The target is a type II toxin-antitoxin system RelE/ParE family toxin from Chloroflexota.

Target sequence: MYQLKLTSRAQRQLDKLPAEDLGRIVAALQQLGGNPRPSGAKKLRGSIYRIRVGDWRIIYAVLDKDNLIIVGKIARRSKDTYDRMKDLF

Starting antibody Fv, numbered sequentially along each chain: VH: QVQLVQSGAEVKKPGASVKVSCKGSGYTSNGYIFHWVRQAPGQRLEWIGEILLYNGVTRYNQKFKGRVTLTVDISASTAYMELSSLRSEDTAVYYCARSRLFNYEFDIWGQGTLVTVSS VL: DVVMTQSPLSLPVTPGEPASISCRSSQSLLTSLDDNFLNWYLQKPGQSPQLLIYGASNRASGVPDRFSGSGSGTDFTLKISRVEAEDVGVYYCMQDLKYPLTFGQGTKVEIK

A model of the two together, with the target as the first chain:
Amino acid sequence: MYQLKLTSRAQRQLDKLPAEDLGRIVAALQQLGGNPRPSGAKKLRGSIYRIRVGDWRIIYAVLDKDNLIIVGKIARRSKDTYDRMKDLF
Amino acid sequence: QVQLVQSGAEVKKPGASVKVSCKGSGYTSNGYIFHWVRQAPGQRLEWIGEILLYNGVTRYNQKFKGRVTLTVDISASTAYMELSSLRSEDTAVYYCARSRLFNYEFDIWGQGTLVTVSS
Amino acid sequence: DVVMTQSPLSLPVTPGEPASISCRSSQSLLTSLDDNFLNWYLQKPGQSPQLLIYGASNRASGVPDRFSGSGSGTDFTLKISRVEAEDVGVYYCMQDLKYPLTFGQGTKVEIK
């Protein structure tokens, strides 16, 4: 079972979510703790993955040695979703 | 002003159960986790478990598994901790505290509820 | 469980002088992304705990700058640069990297 943490960026993004989207995002994040690489996850680079939740994208790193998931970004689909991944963490 | 207000002190006999409430006010965000922490006299703080306000999902310290149940009433912004099969060693002040989701900085604490277990 | 060990357990101080409290964890709290999952709390007499420091070194909102945290891995320190009378109470470190979340024994700071 992986513990889940957010970067400062991801925490600010979670704090700003519309109320109608918060529940789905939180549920998806909780499920990553039990299954860090679900079937809908796309490996982006190295230990970095993306999942989709409606119009939202969640970019996260899986740190298997630490038994830890760190969420780097929570954002709607846009050209900004593909920011440089190394800058997220 | 953000507050967590807990129910009043309880005196119980060994073998009984206690249910402590923790009501939040001054905020309406579903983005918080409620934690329960106890402090027996002269002892360190001890984390009991957590519950997500928005959906009631729980995680327990295995020391208390089988004896503790955490619940929420979302519409009342109230969390509950029920501890069963009480023993004298359960005499403690029980605190609720909140954190943001997945970051366990307990920024607001309730005032504490003294539970005394004696014959 | 991750065991948290504080030193000293009792710290008599003179107002105006510095104070230092040590916290050691039985496992590293440092991740491969260089985050330390260590928090400090103060419990003033008759009060519930209050957050002072999170992430080993970040002051919580409203905490005076005379409080500072440092350290990494298994060894952490809370410093008070100039102790004031209102700083008396019991200081706890807590780790939030692994379940269950665990606290140190506490360090009682009191005026001598």

Nothing here has been assayed; all structures and effects on binding are a model's predictions.

## Mutant 1: light D35Q

Light D35Q comes out ahead of the starting design in the prediction and becomes the running best. In CDR-L1, both aspartate and glutamine only graze target Ile70. Removing a charge beside a hydrophobic residue may help, but the contacts show no clear cause.

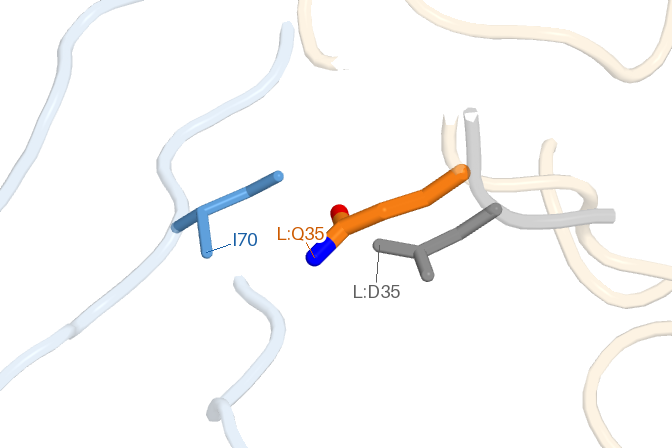
Light D35Q beside target Ile70, with the old side chain gray, the new one orange and the target blue. The close-ups each come from a single predicted structure, whose polar contacts are dashed; some don't hold up in repeat predictions, and the text doesn't count them.

## Mutant 2: heavy G31L

Heavy G31L scores level with the running best and is not kept. Glycine in CDR-H1 hardly reaches target Leu22, whereas leucine rests against target Leu14 and Leu22. The hydrophobic match looks sensible, yet brings no predicted gain by itself.

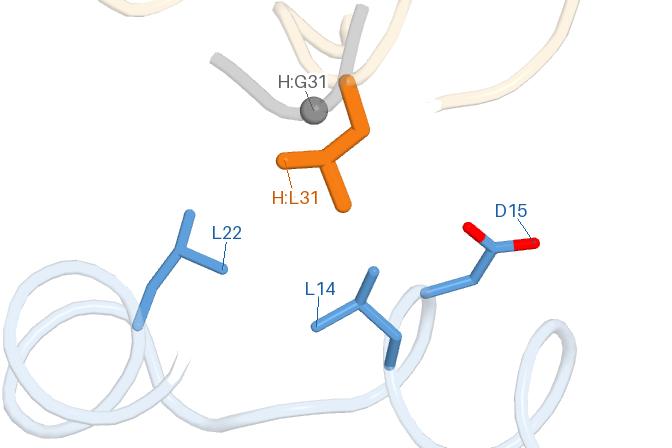
Heavy G31L with target Leu14, Asp15 and Leu22.

## Mutant 3: heavy R100S, light K98I/Y99F

Heavy R100S with light K98I/Y99F is inferior by the score and is dropped. In CDR-H3, serine hydrogen-bonds to target Gln11 but loses arginine's salt bridge to target Asp15. In CDR-L3, light Ile98 remains marginal and light Phe99 keeps tyrosine's contact with target Gln3. The salt bridge is the main suspect, though three simultaneous mutations leave that open.

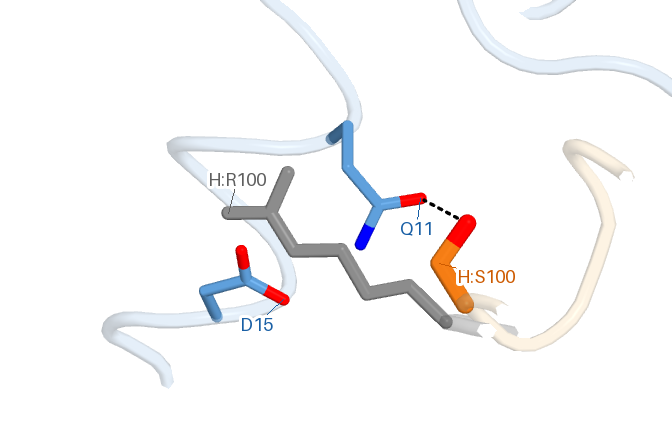
Heavy R100S with target Gln11 and Asp15.

## Mutant 4: heavy R100S

On its own, heavy R100S also falls behind the running best in the prediction. Serine still touches target Gln11, but is too short and uncharged to replace the salt bridge to target Asp15. New hydrogen bonds elsewhere, including one from heavy Asn103 to the target Leu6 backbone, do not compensate, suggesting that the charge pair matters.

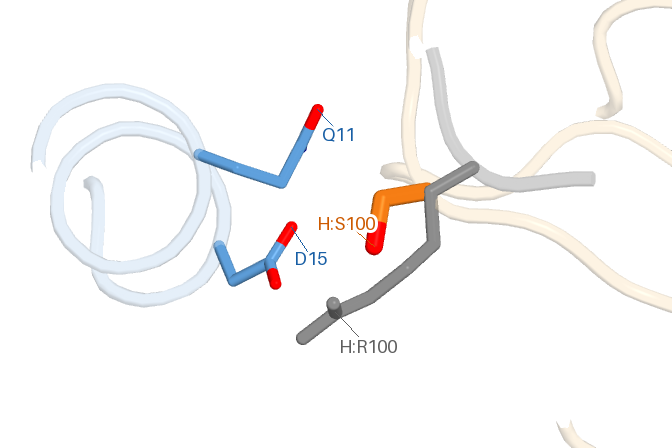
The single mutation heavy R100S beside target Gln11 and Asp15.

## Mutant 5: heavy R59D

By the model, heavy R59D makes the antibody less likely to bind. The CDR-H2 arginine only brushes target Met1, and aspartate holds no lasting contact. So small a loss explains little; the new negative charge may be responsible.

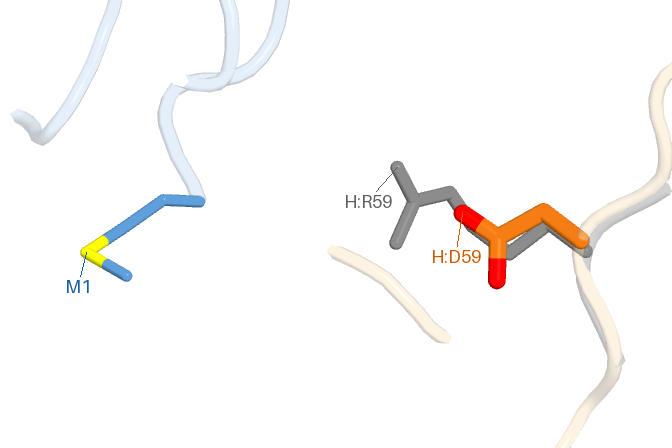
Heavy R59D near target Met1.

## Mutant 6: heavy G31L, light S32E/Y99L

Heavy G31L with light S32E/Y99L is superior by the score, and all three mutations carry forward. Heavy Leu31 now packs against target Leu22, as does heavy Tyr54. Light Glu32 in CDR-L1 keeps serine's backbone hydrogen bond to target Asp66 and adds contact with target Leu63, despite bringing a like charge near that aspartate. Light Leu99 takes over tyrosine's contact with target Gln3. Heavy G31L alone was neutral, so the gain presumably involves the light mutations or the combination.

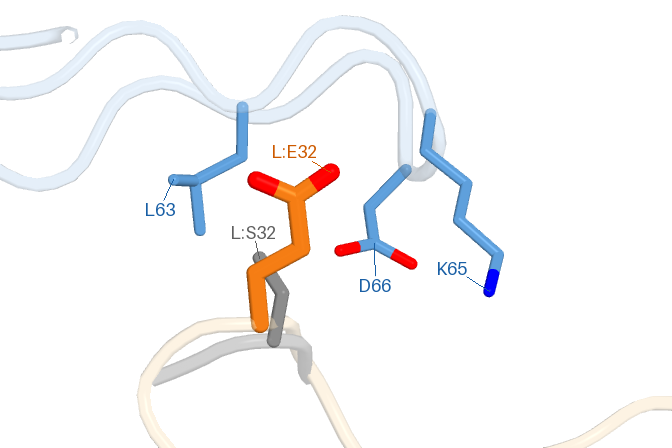
Light S32E with target Leu63, Lys65 and Asp66.

## Mutant 7: heavy L101V

Heavy L101V leaves the prediction about unchanged, so leucine stays. This CDR-H3 leucine lies against target Leu14 and Val26, while the shorter valine just skims target Gln11 and Leu14. Either that packing matters little or a new hydrogen bond from heavy Tyr104 to target Gln3 offsets it.

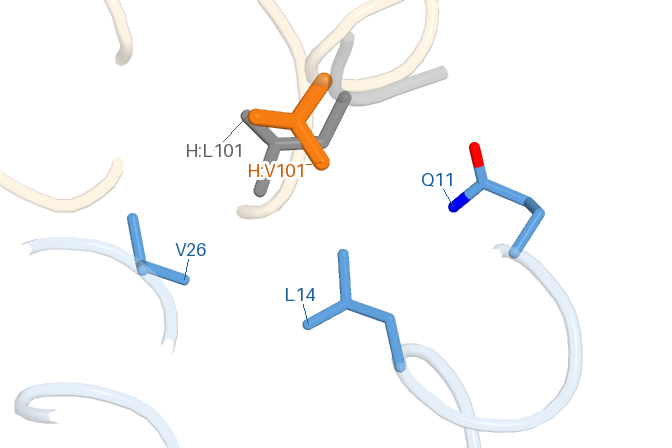
Heavy L101V with target Gln11, Leu14 and Val26.

## Mutant 8: heavy L52F/R100H/D107Y

The prediction puts heavy L52F/R100H/D107Y behind the running best. Heavy Phe52 in CDR-H2 meets target Gln30 more fully than leucine does, and heavy position 107 has no stable contact either way. Heavy His100, shorter than arginine and mostly neutral, loses the bridge to target Asp15 and most contact with target Gln11. That echoes heavy R100S, although its share is not isolated.

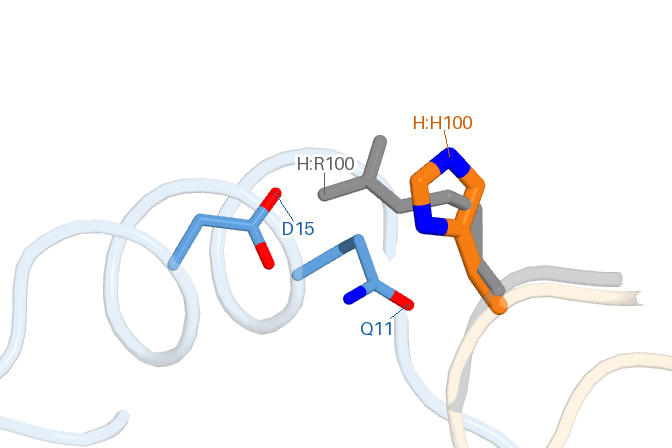
Heavy R100H with target Gln11 and Asp15.

## Mutant 9: light T31Y

Light T31Y is far inferior by the score. Threonine in CDR-L1 sits against target Asp66 and Leu68; tyrosine also reaches target Leu63 and Ile70 and hydrogen-bonds to the aspartate. Across the interface, however, heavy Tyr54 loses target Leu22 and its hydrogen bond to the target Gly23 backbone, and heavy Leu101 loses target Leu14. The bulky ring probably gains its contacts by shifting the whole antibody.

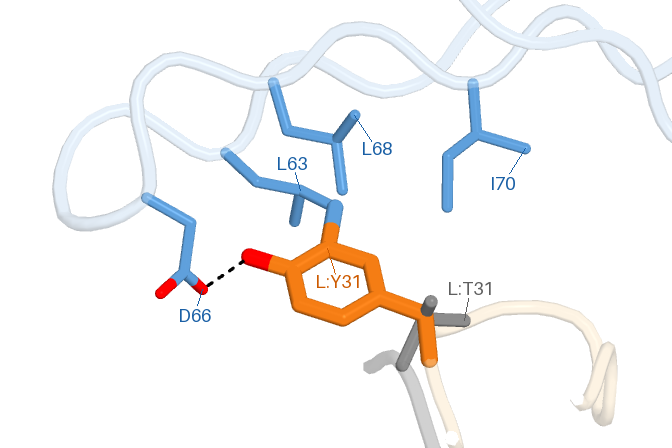
Light T31Y with target Leu63, Asp66, Leu68 and Ile70, the old binder overlaid on the new pose.

## Mutant 10: heavy Y104S

With heavy Y104S, the model finds binding more likely, giving a new running best. The CDR-H3 tyrosine leans on target Gln3 and Lys5, whereas serine hydrogen-bonds to that lysine. Heavy Asn103 gains a hydrogen bond to the target Leu6 backbone, while some contacts go, including the salt bridge from light Asp96 to target Lys5. A small polar residue may let the loop settle better against this target strand.

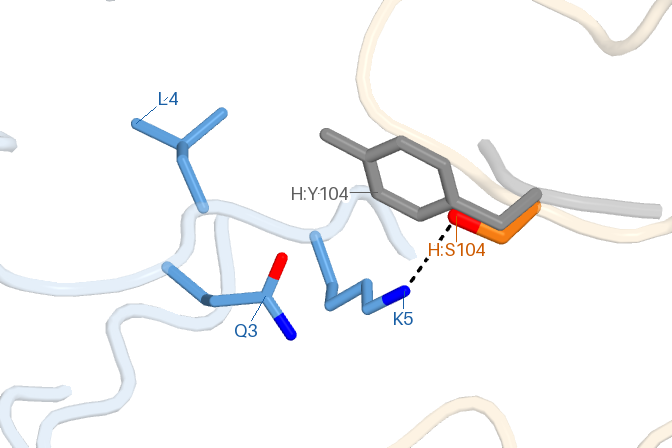
Heavy Y104S with target Gln3, Leu4 and Lys5.

## Mutant 11: light L33D

Light L33D comes out behind in the prediction. The CDR-L1 leucine covers a hydrophobic patch of target Leu63, Ile70 and Phe89. Aspartate loses the phenylalanine and holds a charge against the other two, which probably costs hydration without offering an ionic partner. Heavy Asn103 and Ser104 also lose their hydrogen bonds to the target.

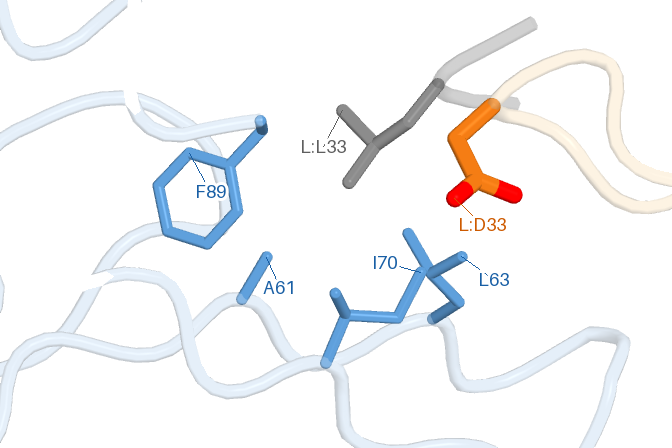
Light L33D with target Ala61, Leu63, Ile70 and Phe89.

## Mutant 12: light K98R

Light K98R roughly ties with the running best by the score and is not adopted. Lysine only skirts target Gln3, Lys65 and Asp66, while arginine forms a salt bridge with the aspartate. Such a pair may gain little over interacting with water.

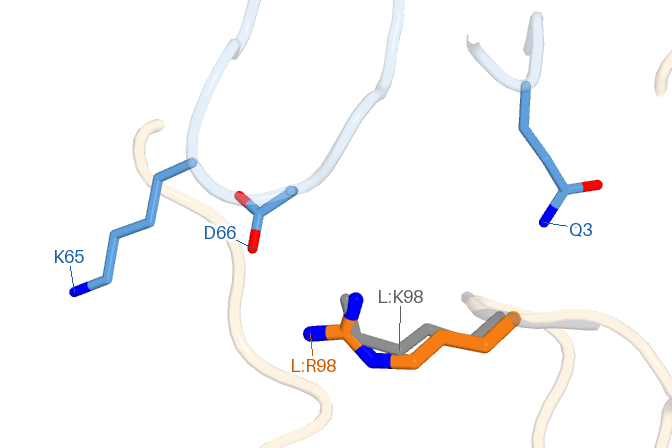
Light K98R with target Gln3, Lys65 and Asp66.

## Mutant 13: heavy V57I

Heavy V57I is about as likely to bind as the running best, by the model, so valine stays. Both side chains in CDR-H2 scarcely reach target Gln30. Heavy Arg59 loses a hydrogen bond to target Gln3 at no evident cost.

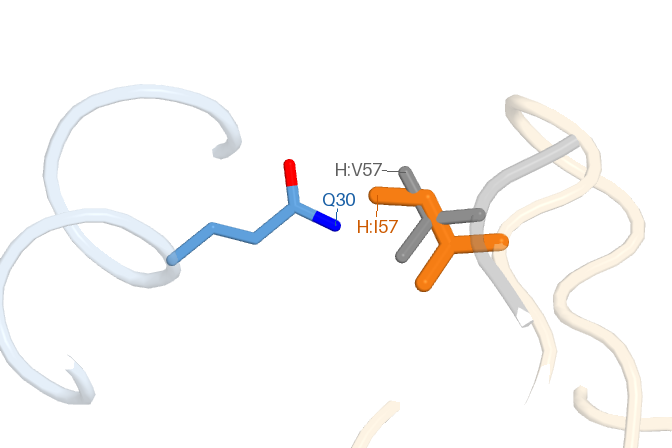
Heavy V57I near target Gln30.

## Mutant 14: heavy R100L

By the score, heavy R100L is inferior to the running best. Leucine keeps neither arginine's packing against target Gln11 nor its salt bridge to target Asp15. Hydrophobic bulk appears to be no substitute for a long, positive side chain at this polar part of the helix.

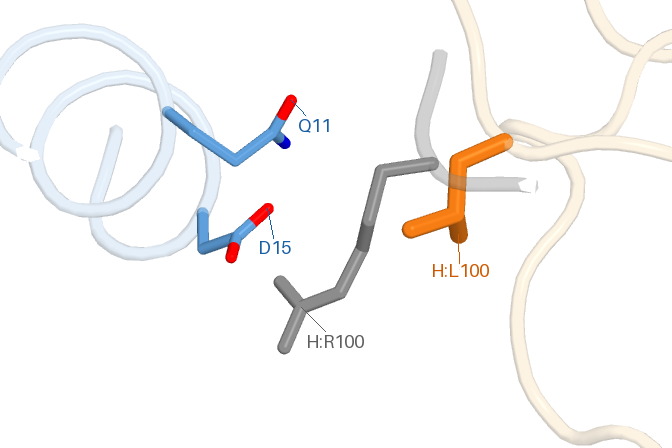
Heavy R100L with target Gln11 and Asp15.

## Mutant 15: heavy F102M

Heavy F102M lowers the modelled likelihood of binding. The CDR-H3 phenylalanine nestles between target Leu4 and Leu6 on a strand and target Leu29 and Gln30 on a helix. Methionine touches all four plus target Lys5, but hydrogen bonds from heavy Asn103 and light Leu97 disappear. A rigid ring probably fills this site and steadies its surroundings better than a flexible chain.

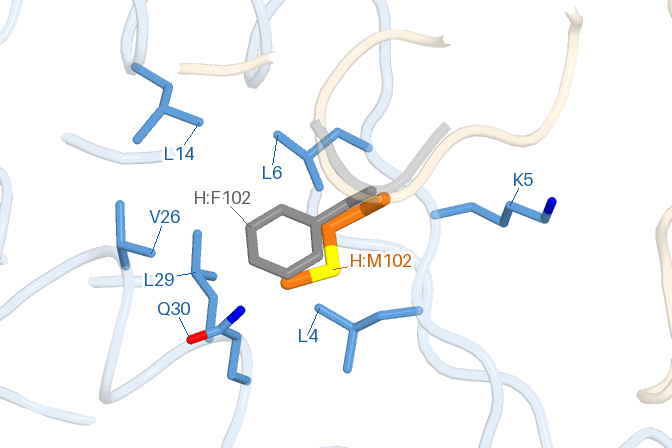
Heavy F102M among target residues including Leu4, Leu6, Leu29 and Gln30.

## Mutant 16: heavy R59N

Heavy R59N comes out about even in the prediction and is not kept. Asparagine gives up arginine's hydrogen bond to target Gln3, while light Lys98 gains a salt bridge to target Asp66. This suggests that heavy R59D suffered from its negative charge, though it was tried in an earlier background.

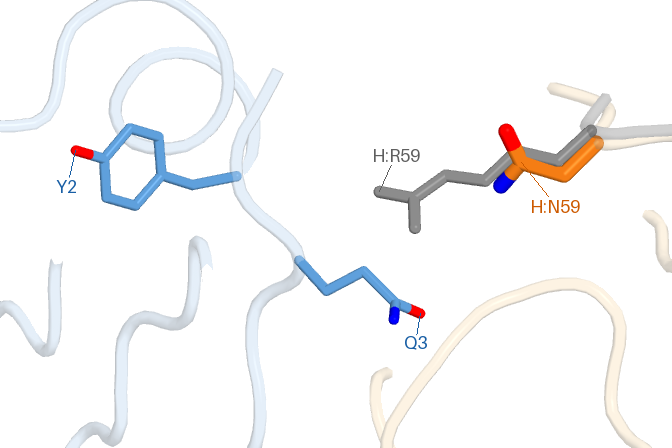
Heavy R59N near target Tyr2 and Gln3.

## Mutant 17: heavy L101N

The score hardly moves with heavy L101N, and the running best stands. Leucine here contacts target Val26; asparagine instead lies against target Leu6, Gln11 and Leu14. With valine also tolerated, the position seems to need no particular hydrophobic fit.

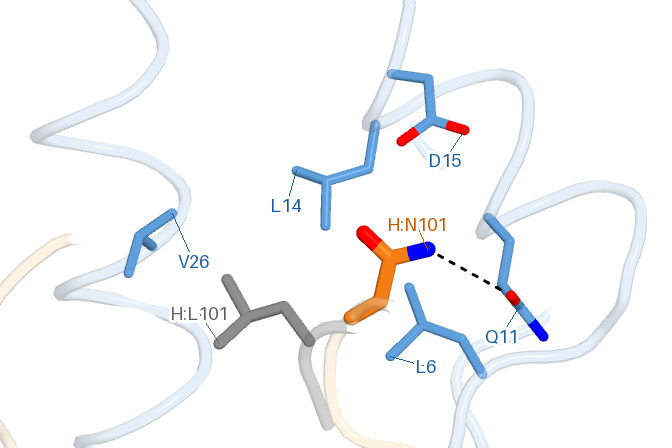
Heavy L101N with target Leu6, Gln11, Leu14, Asp15 and Val26.

## Mutant 18: heavy I33S

Heavy I33S comes out ahead in the prediction and is kept. Neither residue at this CDR-H1 position has a persistent target contact. Elsewhere, light Leu97 gains packing and light Lys98 a salt bridge with target Asp66, while heavy Ser104 loses its hydrogen bond to target Lys5. The effect is presumably indirect, and the contacts do not settle its cause.

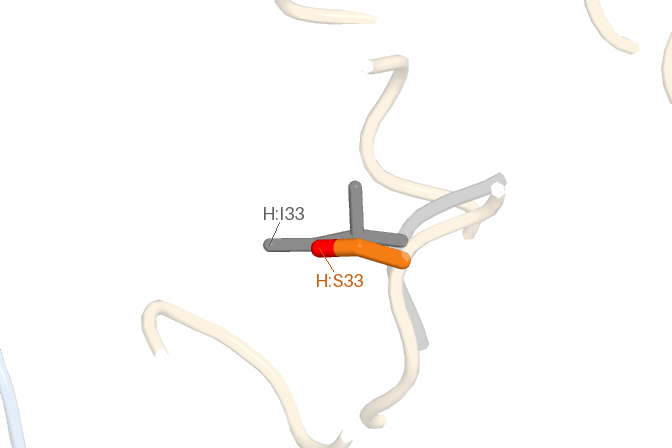
Heavy I33S, with no target residue close enough to draw.

## The overall best and what this target wants

Mutant 18 is the overall best, far ahead of the start in the prediction and with a confidently modelled interface. It carries heavy G31L/I33S/Y104S and light S32E/D35Q/Y99L.

Final sequence: VH: QVQLVQSGAEVKKPGASVKVSCKGSGYTSNLYSFHWVRQAPGQRLEWIGEILLYNGVTRYNQKFKGRVTLTVDISASTAYMELSSLRSEDTAVYYCARSRLFNSEFDIWGQGTLVTVSS VL: DVVMTQSPLSLPVTPGEPASISCRSSQSLLTELDQNFLNWYLQKPGQSPQLLIYGASNRASGVPDRFSGSGSGTDFTLKISRVEAEDVGVYYCMQDLKLPLTFGQGTKVEIK

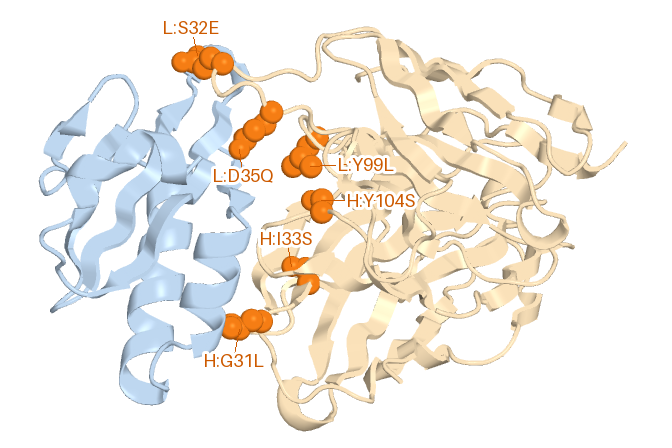
The final complex, with the target pale blue, the binder pale orange and side chains that differ from the start as orange spheres.

The predictions favor three anchors: arginine at heavy 100 to pair with target Asp15, an aromatic ring at heavy 102 among target Leu4, Leu6 and Leu29, and a hydrophobic residue at light 33 against target Leu63, Ile70 and Phe89. Heavy Tyr54 and Asn55 add modelled hydrogen bonds to the target Gly23 backbone and Gln30, but neither is varied here.

Around these anchors, the model prefers serine at heavy 33 and 104 and glutamine over aspartate at light 35. Heavy Leu31 with light Glu32 and Leu99 is supported only as a set. Heavy 57 and 101 and light 98 tolerate the single mutations tried.

The predictions argue against replacing the anchors, putting a bulky ring at light 31, or placing aspartate at light 33 or heavy 59. They also give little reason to chase extra local contacts, especially where the rest of the interface must move to make room.